Researcher: A lone tyrosine sits among many acidic residues at this site on the target, an archaeal molybdopterin synthase sulfur carrier subunit. The binder is an antibody Fv.

The target sequence is: MLVVFRAYGPVRDAVGAKTVERELPPDATLEDLLAELLAEHPDLADLLYADGDLGDAVSLTVDGVSVSRLDGLETTLSPGDEVRAAPPIHGG

The starting design is: VH: QVQLVQSGAEVKKPGSSVKVSCKASGGSFSSGYMHWVRQAPGQGLEWIGRIRLRNGETNYNQKFKGRATITADKSTSTAYMELSSLRSEDTAVYYCARAHGHLPFLLTYWGQGTLVTVSS VL: QIQLTQSPSSLSASVGDRVTITCSASSSHSLLYWYQQKPGKAPKAWIYYDSRLMSGVPSRFSGSGSGTDYTLTISSLQPEDFATYYCQQYAYGTFTFGGGTKVEIK

Structure prediction before any mutation:
């Protein structure tokens, strides 16, 4: 399945692009997507993770829904999902 | 400093179950994952599974699905791994382990290991 | 599931020798990690992100990778390097270890 990763702020700087597409197996999770992005962009680790889990320095959404309202790293992705990674936003 | 202290060695008969404990100190037990890895005598490392400490979600190596059960008790900062229907080939040292805080796929903190011997 | 094949399974070398250990992965989508384990001890994280040394690891150790082929090299083997070395990757919910390479010093 194809998913889209959209990067903002420091995440965009680490990735070197606003948009990255990934082909994942069926039922792949957010953690699986992030693991593939880390393989290409290791500097993402310090932005995304704290204490061995998702940190709070970056806001992650799947199709506009915060992953904290979903299953976090275990959130199952669907074909065509958009995953967005941005710093907490001032003024919106 | 994260420290992981495991329960003592056990001798078990085939067909029985074993439950190994891993008590954590010096770090957070409310986030991250606890992993279990085993090593048969003279053999390599074999990942059993993990539990996410925040919510209790588990992932298992397919080889151990149906026999391994990983749990955690936040009130005692202790994780457990139970292996059922034991066989002689389950004789191994069982380790608990945790990842580096910023490197989620690198296991940097390890318990001392628990020898489980399965013999008739 | 990722398959990791280490070779050789064991080797013997003299102090001062250059030693190379290989790990072949079935997938190139994951970073590779290395562990050192001495007899009777838990493994120690040794090399991460294919080539970066953990703090305290001597500079005679190096790691490299290309595609699915990864190496750990010891430029000049020392007596304290006697150990078994394991590679490891994560993919799709699973942590996979290689079979290990035992380094013996003569």
């Amino acid at each position: 399945m194809l998913v889209v990763f959209r990067a903002y702020g420091p995440v965009r700087d680490a990735v070197g692009a606003k948009t990255v597409e990934r082909e994942l197996p069926p039922d792949a999770t957010l953690e699986d997507l992030l693991a593939e992005l880390l393989a290409e962009h290791p500097d993402l680790a310090d932005l995304l993770y704290a204490d061995g889990d998702l940190g709070d320095a970056v806001s992650l959404t799947v199709d506009g829904v915060s992953v904290s309202r979903l299953d976090g790293l275990e959130t199952t992705l669907s074909p065509g999902d958009e995953v967005r990674a941005a710093p907490p936003i001032h003024g919106g | 400093q994260v420290q992981l202290v495991q329960s003592g060695a056990e001798v078990k008969k085939p067909g029985s179950s074993v439950k190994v404990s891993c008590k954590a100190s010096g770090g957070s037990f409310s986030s991250g994952y606890m992993h279990w890895v085993r090593q048969a005598p003279g053999q390599g490392l074999e990942w059993i599974g993990r539990i996410r400490l925040r919510n209790g979600e588990t992932n298992y190596n397919q080889k151990f699905k149906g026999r391994a059960t990983i749990t955690a008790d936040k009130s005692t900062s202790t994780a457990y791994m139970e292996l059922s229907s034991l066989r002689s080939e389950d004789t191994a040292v069982y380790y608990c382990a945790r990842a580096h805080g910023h490197l989620p796929f690198l296991l940097t903190y390890w318990g001392q290991g628990t020898l489980v011997t399965v013999s008739s | 599931q990722i398959q990791l094949t280490q070779s050789p399974s064991s080797l013997s070398a003299s102090v001062g020798d250059r030693v190379t250990i290989t790990c072949s992965a079935s997938s190139s989508h994951s970073l590779l990690y290395w562990y050192q384990q001495k007899p009777g001890k838990a493994p120690k994280a040794w090399i991460y992100y294919d080539s970066r040394l953990m703090s305290g690891v001597p500079s005679r150790f190096s790691g490299s990778g290309s595609g699915t082929d990864y190496t750990l090299t010891i430029s000049s083997l020392q007596p304290e390097d006697f150990a078994t070395y394991y590679c490891q990757q994560y993919a799709y919910g699973t942590f996979t270890f290689g079979g290990g390479t035992k380094v013996e010093i003569k």

Modeller: The structures here, and every judgement that a mutation helps, harms or preserves binding, are computed rather than measured. H: and L: mark the binder's heavy and light chains, each numbered sequentially. Residues without a prefix, like that tyrosine, Y49, belong to the target.

Researcher: How do H:S31Q and H:F105V together affect the thermodynamic favourability of binding?

Modeller: It is predicted to fall sharply. In the starting design, H:S31 in CDR-H1 hydrogen-bonds to D51, and H:F105 in CDR-H3 rests against the helix bearing E31, A35 and L38. The candidate cannot be placed reliably, so its contacts are unknown. Valine may be too short to reach that helix, but either mutation could be responsible. The starting design remains the current lead.

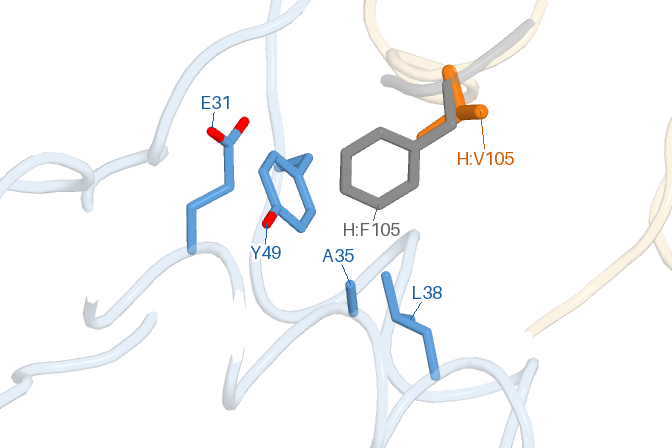
H:F105V is laid onto the earlier design's pose near E31, A35, L38 and Y49, with the old side chain gray, the new one orange and target residues blue. Only one of the repeated predictions is pictured each time, with dashes for its possible hydrogen bonds; the discussion ignores those that don't recur across predictions.

Researcher: Is L:H29K with L:F95Y expected to enhance or reduce affinity?

Modeller: It is expected to enhance it, and both mutations enter the current lead. In CDR-L1, L:K29 lies against E36 as the histidine did, while neither ring at L:95 in CDR-L3 keeps steady contact with the target. Elsewhere, H:G32 loses its backbone hydrogen bond to D53, and H:F105 leaves L38. Lysine's positive charge may suit the acidic surface, but the contacts do not explain the gain.

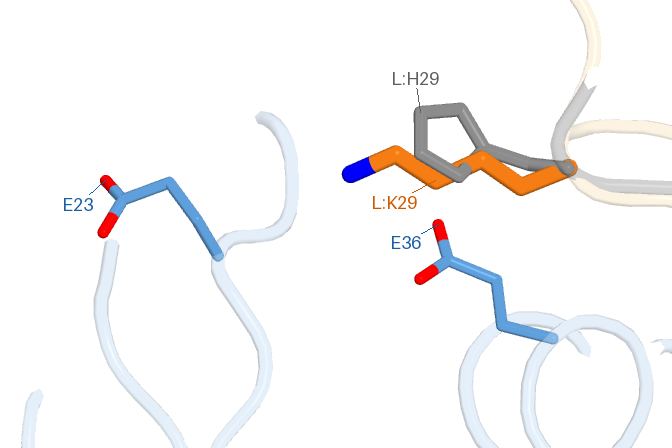
L:H29K is shown with E23 and E36.

Researcher: Is H:Y33F with L:S30T likely to strengthen binding?

Modeller: Yes, likely, and both are carried forward. Without the hydroxyl, H:F33 in CDR-H1 keeps the packing against D53 and L73 and adds G52. In CDR-L1, L:S30 only grazed A39, whereas L:T30, with its extra methyl, settles against A35. H:R52 gains a salt bridge to E74 and H:F105 recovers L38, though H:G101 loses its backbone hydrogen bond to G52. Closer packing may be the reason, with neither mutation isolated.

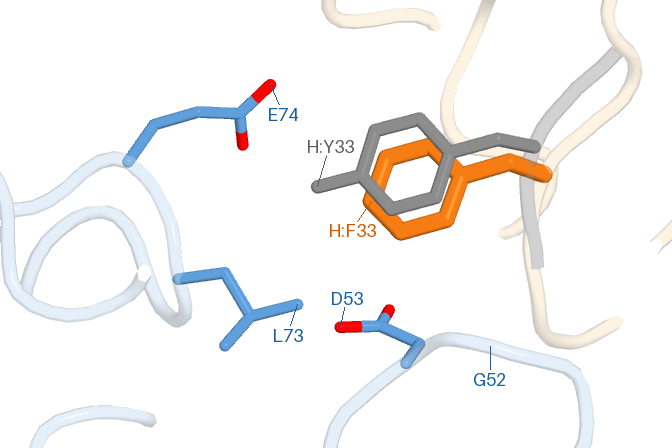
H:Y33F is shown with G52, D53, L73 and E74.

Researcher: Does binding get worse or better with H:S28Y and H:G32L?

Modeller: Far worse, the predictions say. Both sit in CDR-H1. H:S28 brushed D51, and the tyrosine finds no lasting contact. H:G32 lay just within reach of D51 and D53; leucine presses against D51, and H:F33 loses G52. A side chain at H:32 may crowd this target loop.

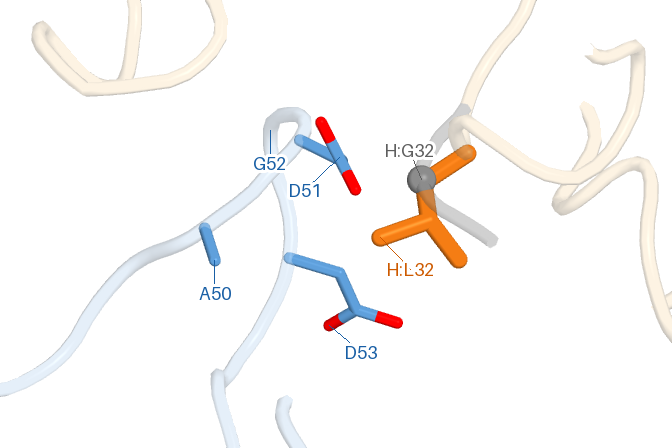
H:G32L is shown beside the target loop from A50 to D53.

Researcher: Is binding preserved, improved or reduced following H:E57R?

Modeller: Preserved, by prediction, so the current lead stays. H:E57 in CDR-H2 sits near the like charges of D71 and E74. Arginine forms salt bridges with them and lies against E74, but H:R50 loses its own bridge to E74. The arginines may simply compete for that partner.

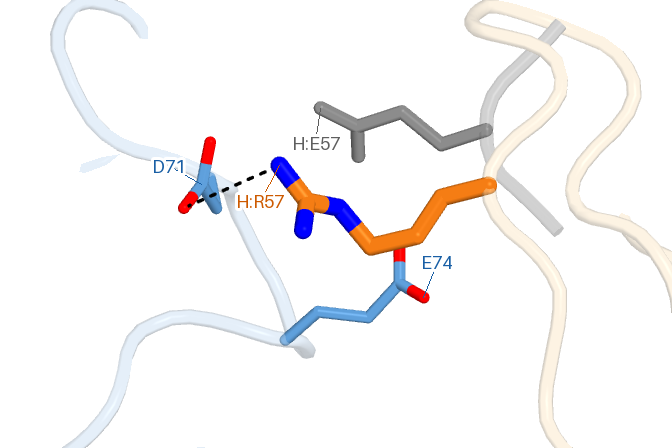
H:E57R is shown with D71 and E74.

Researcher: Would the H:G32R candidate bind less well than the current lead?

Modeller: Yes, it is predicted to bind far less well. Arginine lies against D51 and D53, which glycine only skimmed, yet forms no salt bridge. H:G101 regains its bond to G52, but H:F33 loses G52 and H:P104 loses A45. This mutation stands alone, and it suggests that room matters more than complementary charge at H:32.

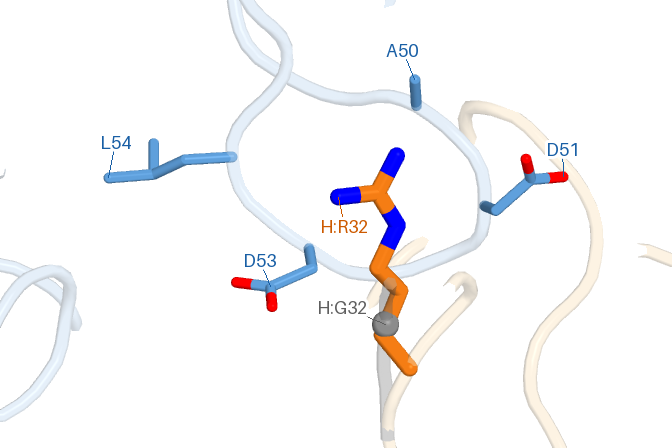
H:G32R is shown with A50, D51, D53 and L54.

Researcher: What do H:S28G and L:Y92F do to the favourability of binding?

Modeller: It is essentially unaffected in the predictions, and neither is kept. H:G28 grazes D51 as the serine did. In CDR-L3, L:F92 retains the packing against P25 and D32 and the backbone hydrogen bond to D32. The hydrogen bond to E36 goes with the hydroxyl and seems to be worth little, perhaps because water can replace it.

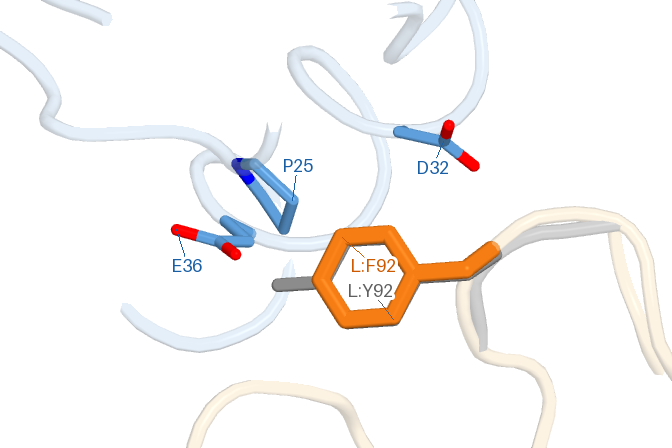
L:Y92F is shown with P25, D32 and E36.

Researcher: Should L:T30F with L:Y90D be affinity-enhancing or affinity-reducing?

Modeller: It is expected to be strongly reducing. In the current lead, L:T30 touches A35, while L:Y90 in CDR-L3 rests on E31 and A35 and hydrogen-bonds to E31 and D32. No trustworthy arrangement emerges for the candidate. Aspartate would plausibly be repelled by those carboxylates, and phenylalanine might crowd the helix, but their effects cannot be separated.

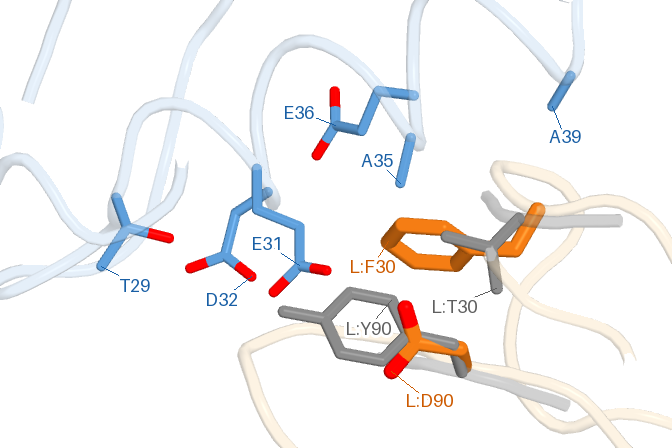
L:Y90D and L:T30F are shown with E31, D32, A35, E36 and A39.

Researcher: Are H:S31M and H:G32P likely to make binding stronger?

Modeller: No, they are predicted to weaken it. Methionine gives up the serine's hydrogen bond to D51 and finds no stable partner. Proline meets D51 and D53 more fully than glycine, and L:T30 reaches E36, but H:F33 again loses G52. The missing bond or proline's constrained backbone could each be costly.

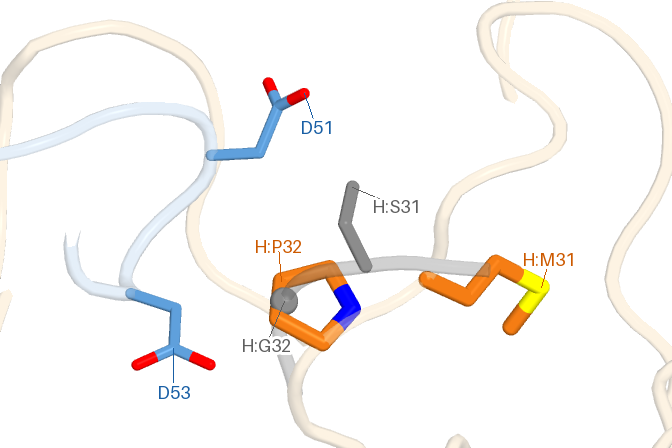
H:G32P and H:S31M are shown with D51 and D53.

Researcher: With H:G32R and H:R52K, is binding better or worse?

Modeller: Much worse, as modelled. H:R32 now forms a salt bridge with D51, yet H:F33 loses G52 and H:P104 loses A45. In CDR-H2, H:K52 keeps the arginine's bridge to D53 but lacks its bridge to E74 and its hydrogen bond to the D71 backbone. Since H:G32R alone fares very poorly, the lysine's share is unclear.

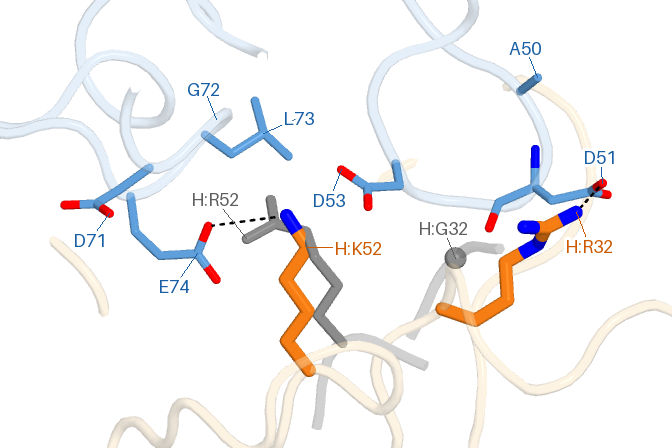
H:R52K and H:G32R are shown with D51, D53, D71 and E74.

Researcher: Does H:R54H preserve, improve or reduce binding?

Modeller: It is predicted to preserve it, and is not adopted. H:R54 in CDR-H2 only skims D53 in the current lead, and histidine has no persistent contact, so there seems little to lose. Elsewhere, H:G101 bonds to G52 and H:H102 meets A50, while H:F33 leaves G52 and H:F105 leaves L38.

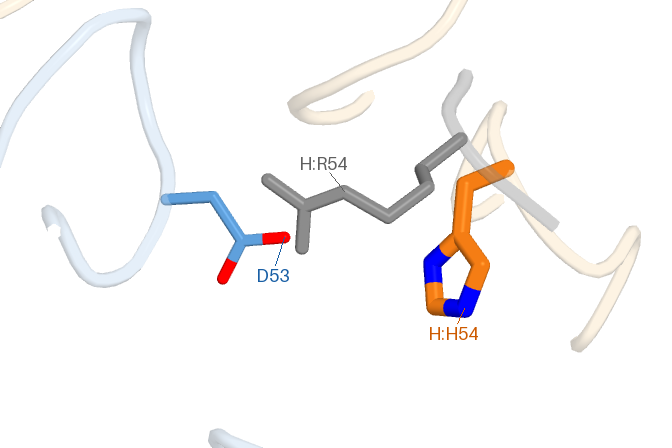
H:R54H is shown with D53.

Researcher: Would a candidate with H:F105N and L:T30M bind less well than the current lead?

Modeller: Yes, far less well, by prediction. Asparagine hydrogen-bonds to E31 but gives up the ring's packing across E31, A35 and L38. L:M30 keeps A35 and adds E36. Although H:G101 bonds to G52, H:F33 loses G52 and D53, and H:R50 loses its bridge to E74. A polar bond probably cannot replace the lost nonpolar surface, though methionine may contribute too.

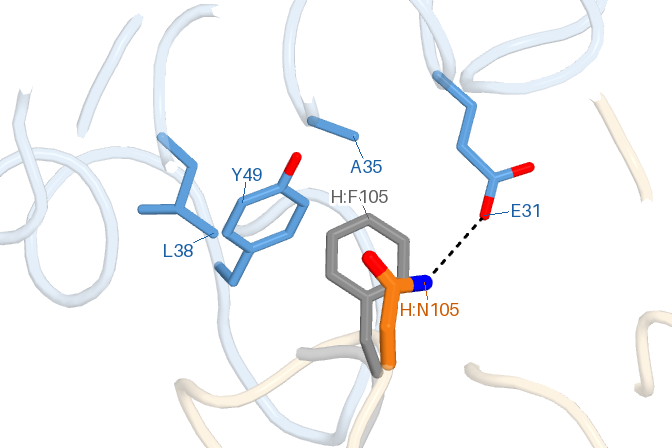
H:F105N is shown with E31, A35, L38 and Y49.

Researcher: How does the favourability of binding respond to H:N59G with L:Y92F?

Modeller: It is computed to be about the same, so the current lead stands. H:N59 in CDR-H2 has only a glancing contact with E74, which glycine drops. L:F92 again keeps its contacts with P25 and D32 while losing the bond to E36, further suggesting that the hydroxyl is dispensable.

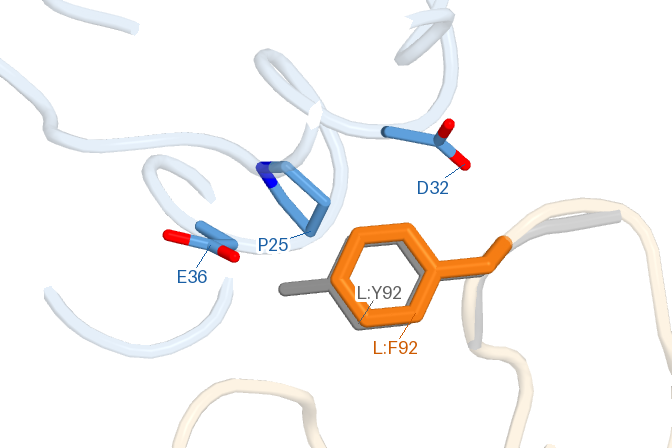
L:Y92F is shown beside P25, D32 and E36.

Researcher: Is H:H102K expected to raise or lower affinity?

Modeller: It is expected to do neither, and the histidine stays. H:H102 in CDR-H3 lies against D46 and hydrogen-bonds to the backbone of Y49, whereas lysine merely brushes A45 and D46. H:F33 loses G52, while H:G101 regains its bond there. That bond or the added positive charge may offset the losses.

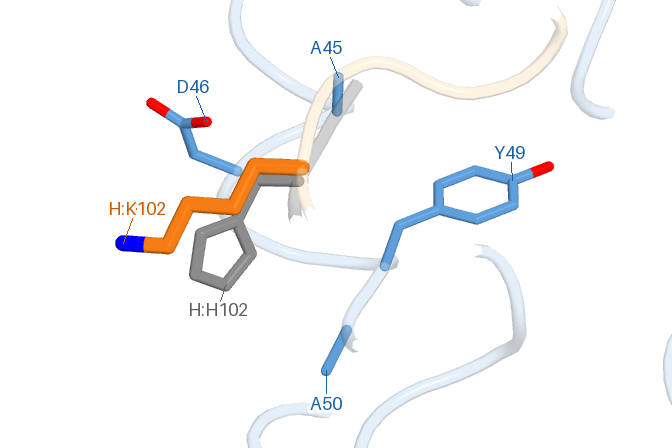
H:H102K is shown with A45, D46, Y49 and A50.

Researcher: Is L:Y92N likely to strengthen binding?

Modeller: No, it is predicted to be neutral and is not kept. Asparagine hardly reaches P25 and D32, and the hydrogen bonds to D32 and E36 disappear, while L:T30 picks up contact with E36. Even the ring at L:92 appears to contribute little.

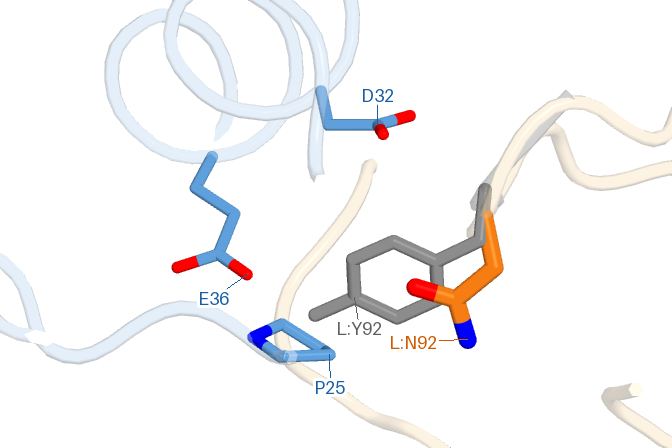
L:Y92N is shown with P25, D32 and E36.

Researcher: Does binding get worse or better with H:P104A and H:F105S?

Modeller: Far worse, according to the predictions. H:P104 in CDR-H3 rests against A45 and Y49, and alanine retains only Y49. Serine at H:105 keeps none of the ring's hold on E31, A35 and L38. Every candidate that shrinks H:F105 fares very poorly, which points to that ring, although each carries another mutation.

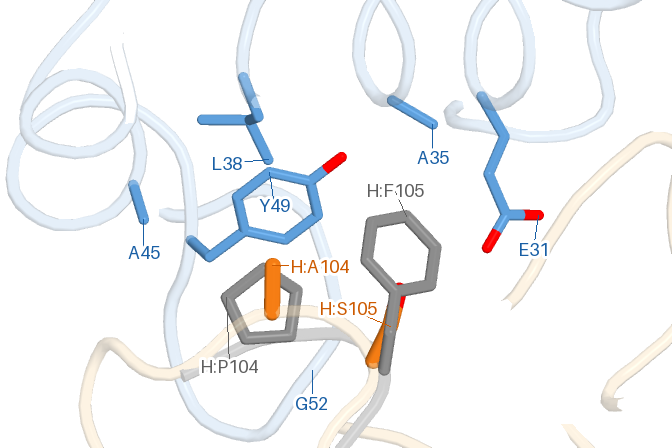
H:P104A and H:F105S are shown with E31, A35, L38, A45 and Y49.

Researcher: Following H:R52Y, is binding preserved, improved or reduced?

Modeller: Improved, by prediction, and this becomes the current lead. Arginine's salt bridges to D53 and E74 and its bond to the D71 backbone give way to a ring lying across D53, G72, L73 and E74. The tyrosine also hydrogen-bonds to D53 and the L73 backbone. Nearby, H:S31 meets D53, H:G32 recovers its backbone bond to D53, and H:F33 trades G52 and D53 for E31. Snug packing with hydrogen bonds may outweigh salt bridges, whose charges are costly to strip of water.

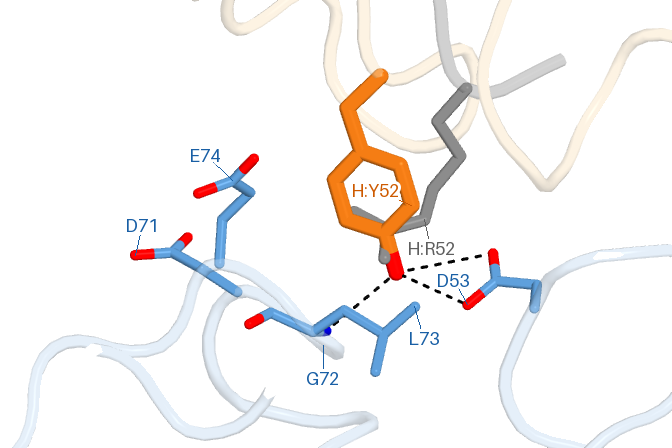
H:R52Y is shown with D53, D71, G72, L73 and E74.

Researcher: Would H:Y52R with L:K29H bind less well than the current lead?

Modeller: Yes, it is expected to bind less well. Arginine restores its earlier polar contacts but gives up the ring's packing. H:S31 and H:G32 lose their new contacts with D53 and H:F33 loses E31, though H:E57 meets E74. L:H29 lies against E36 as lysine does. The result fits the preference for tyrosine at H:52 without isolating L:29.

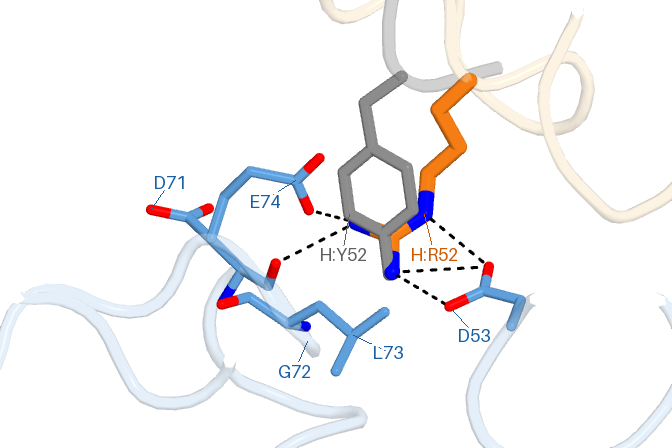
H:Y52R is shown with D53, D71, G72, L73 and E74.

Researcher: Which design is best overall?

Modeller: The one carrying H:Y33F, H:R52Y, L:H29K, L:S30T and L:F95Y. It is predicted to bind far better than the start, with a confidently modelled interface.

Its sequence is: VH: QVQLVQSGAEVKKPGSSVKVSCKASGGSFSSGFMHWVRQAPGQGLEWIGRIYLRNGETNYNQKFKGRATITADKSTSTAYMELSSLRSEDTAVYYCARAHGHLPFLLTYWGQGTLVTVSS VL: QIQLTQSPSSLSASVGDRVTITCSASSSKTLLYWYQQKPGKAPKAWIYYDSRLMSGVPSRFSGSGSGTDYTLTISSLQPEDFATYYCQQYAYGTYTFGGGTKVEIK

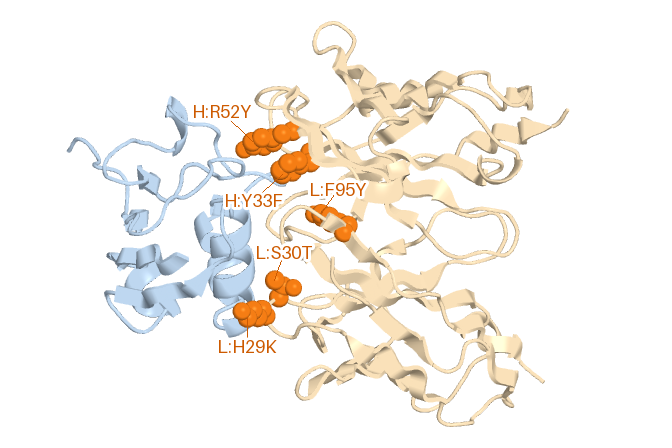
The whole final complex is shown with the target pale blue, the binder pale orange and side chains that differ from the start as orange spheres.

Researcher: What does this target want from a binder?

Modeller: The predictions favour well-fitted aromatic rings, despite the target's acidity. The clearest case is tyrosine at H:52, packing and hydrogen-bonding between D53 and the loop from G72 to E74. On the helix, they favour a large nonpolar ring at H:105 and a hydrogen-bonding tyrosine at L:90, though that evidence comes from paired mutations. H:F33 with L:T30, and L:K29 with L:Y95, are likewise supported only as pairs. H:32 is best left as glycine, close against D51 and D53.

There is more freedom at H:54, H:57, H:59, H:102 and L:92, where the substitutions tried leave predicted binding about the same. The predictions argue against bulk at H:32, small or polar residues at H:105, an acid at L:90, and adding positive charge without regard to fit.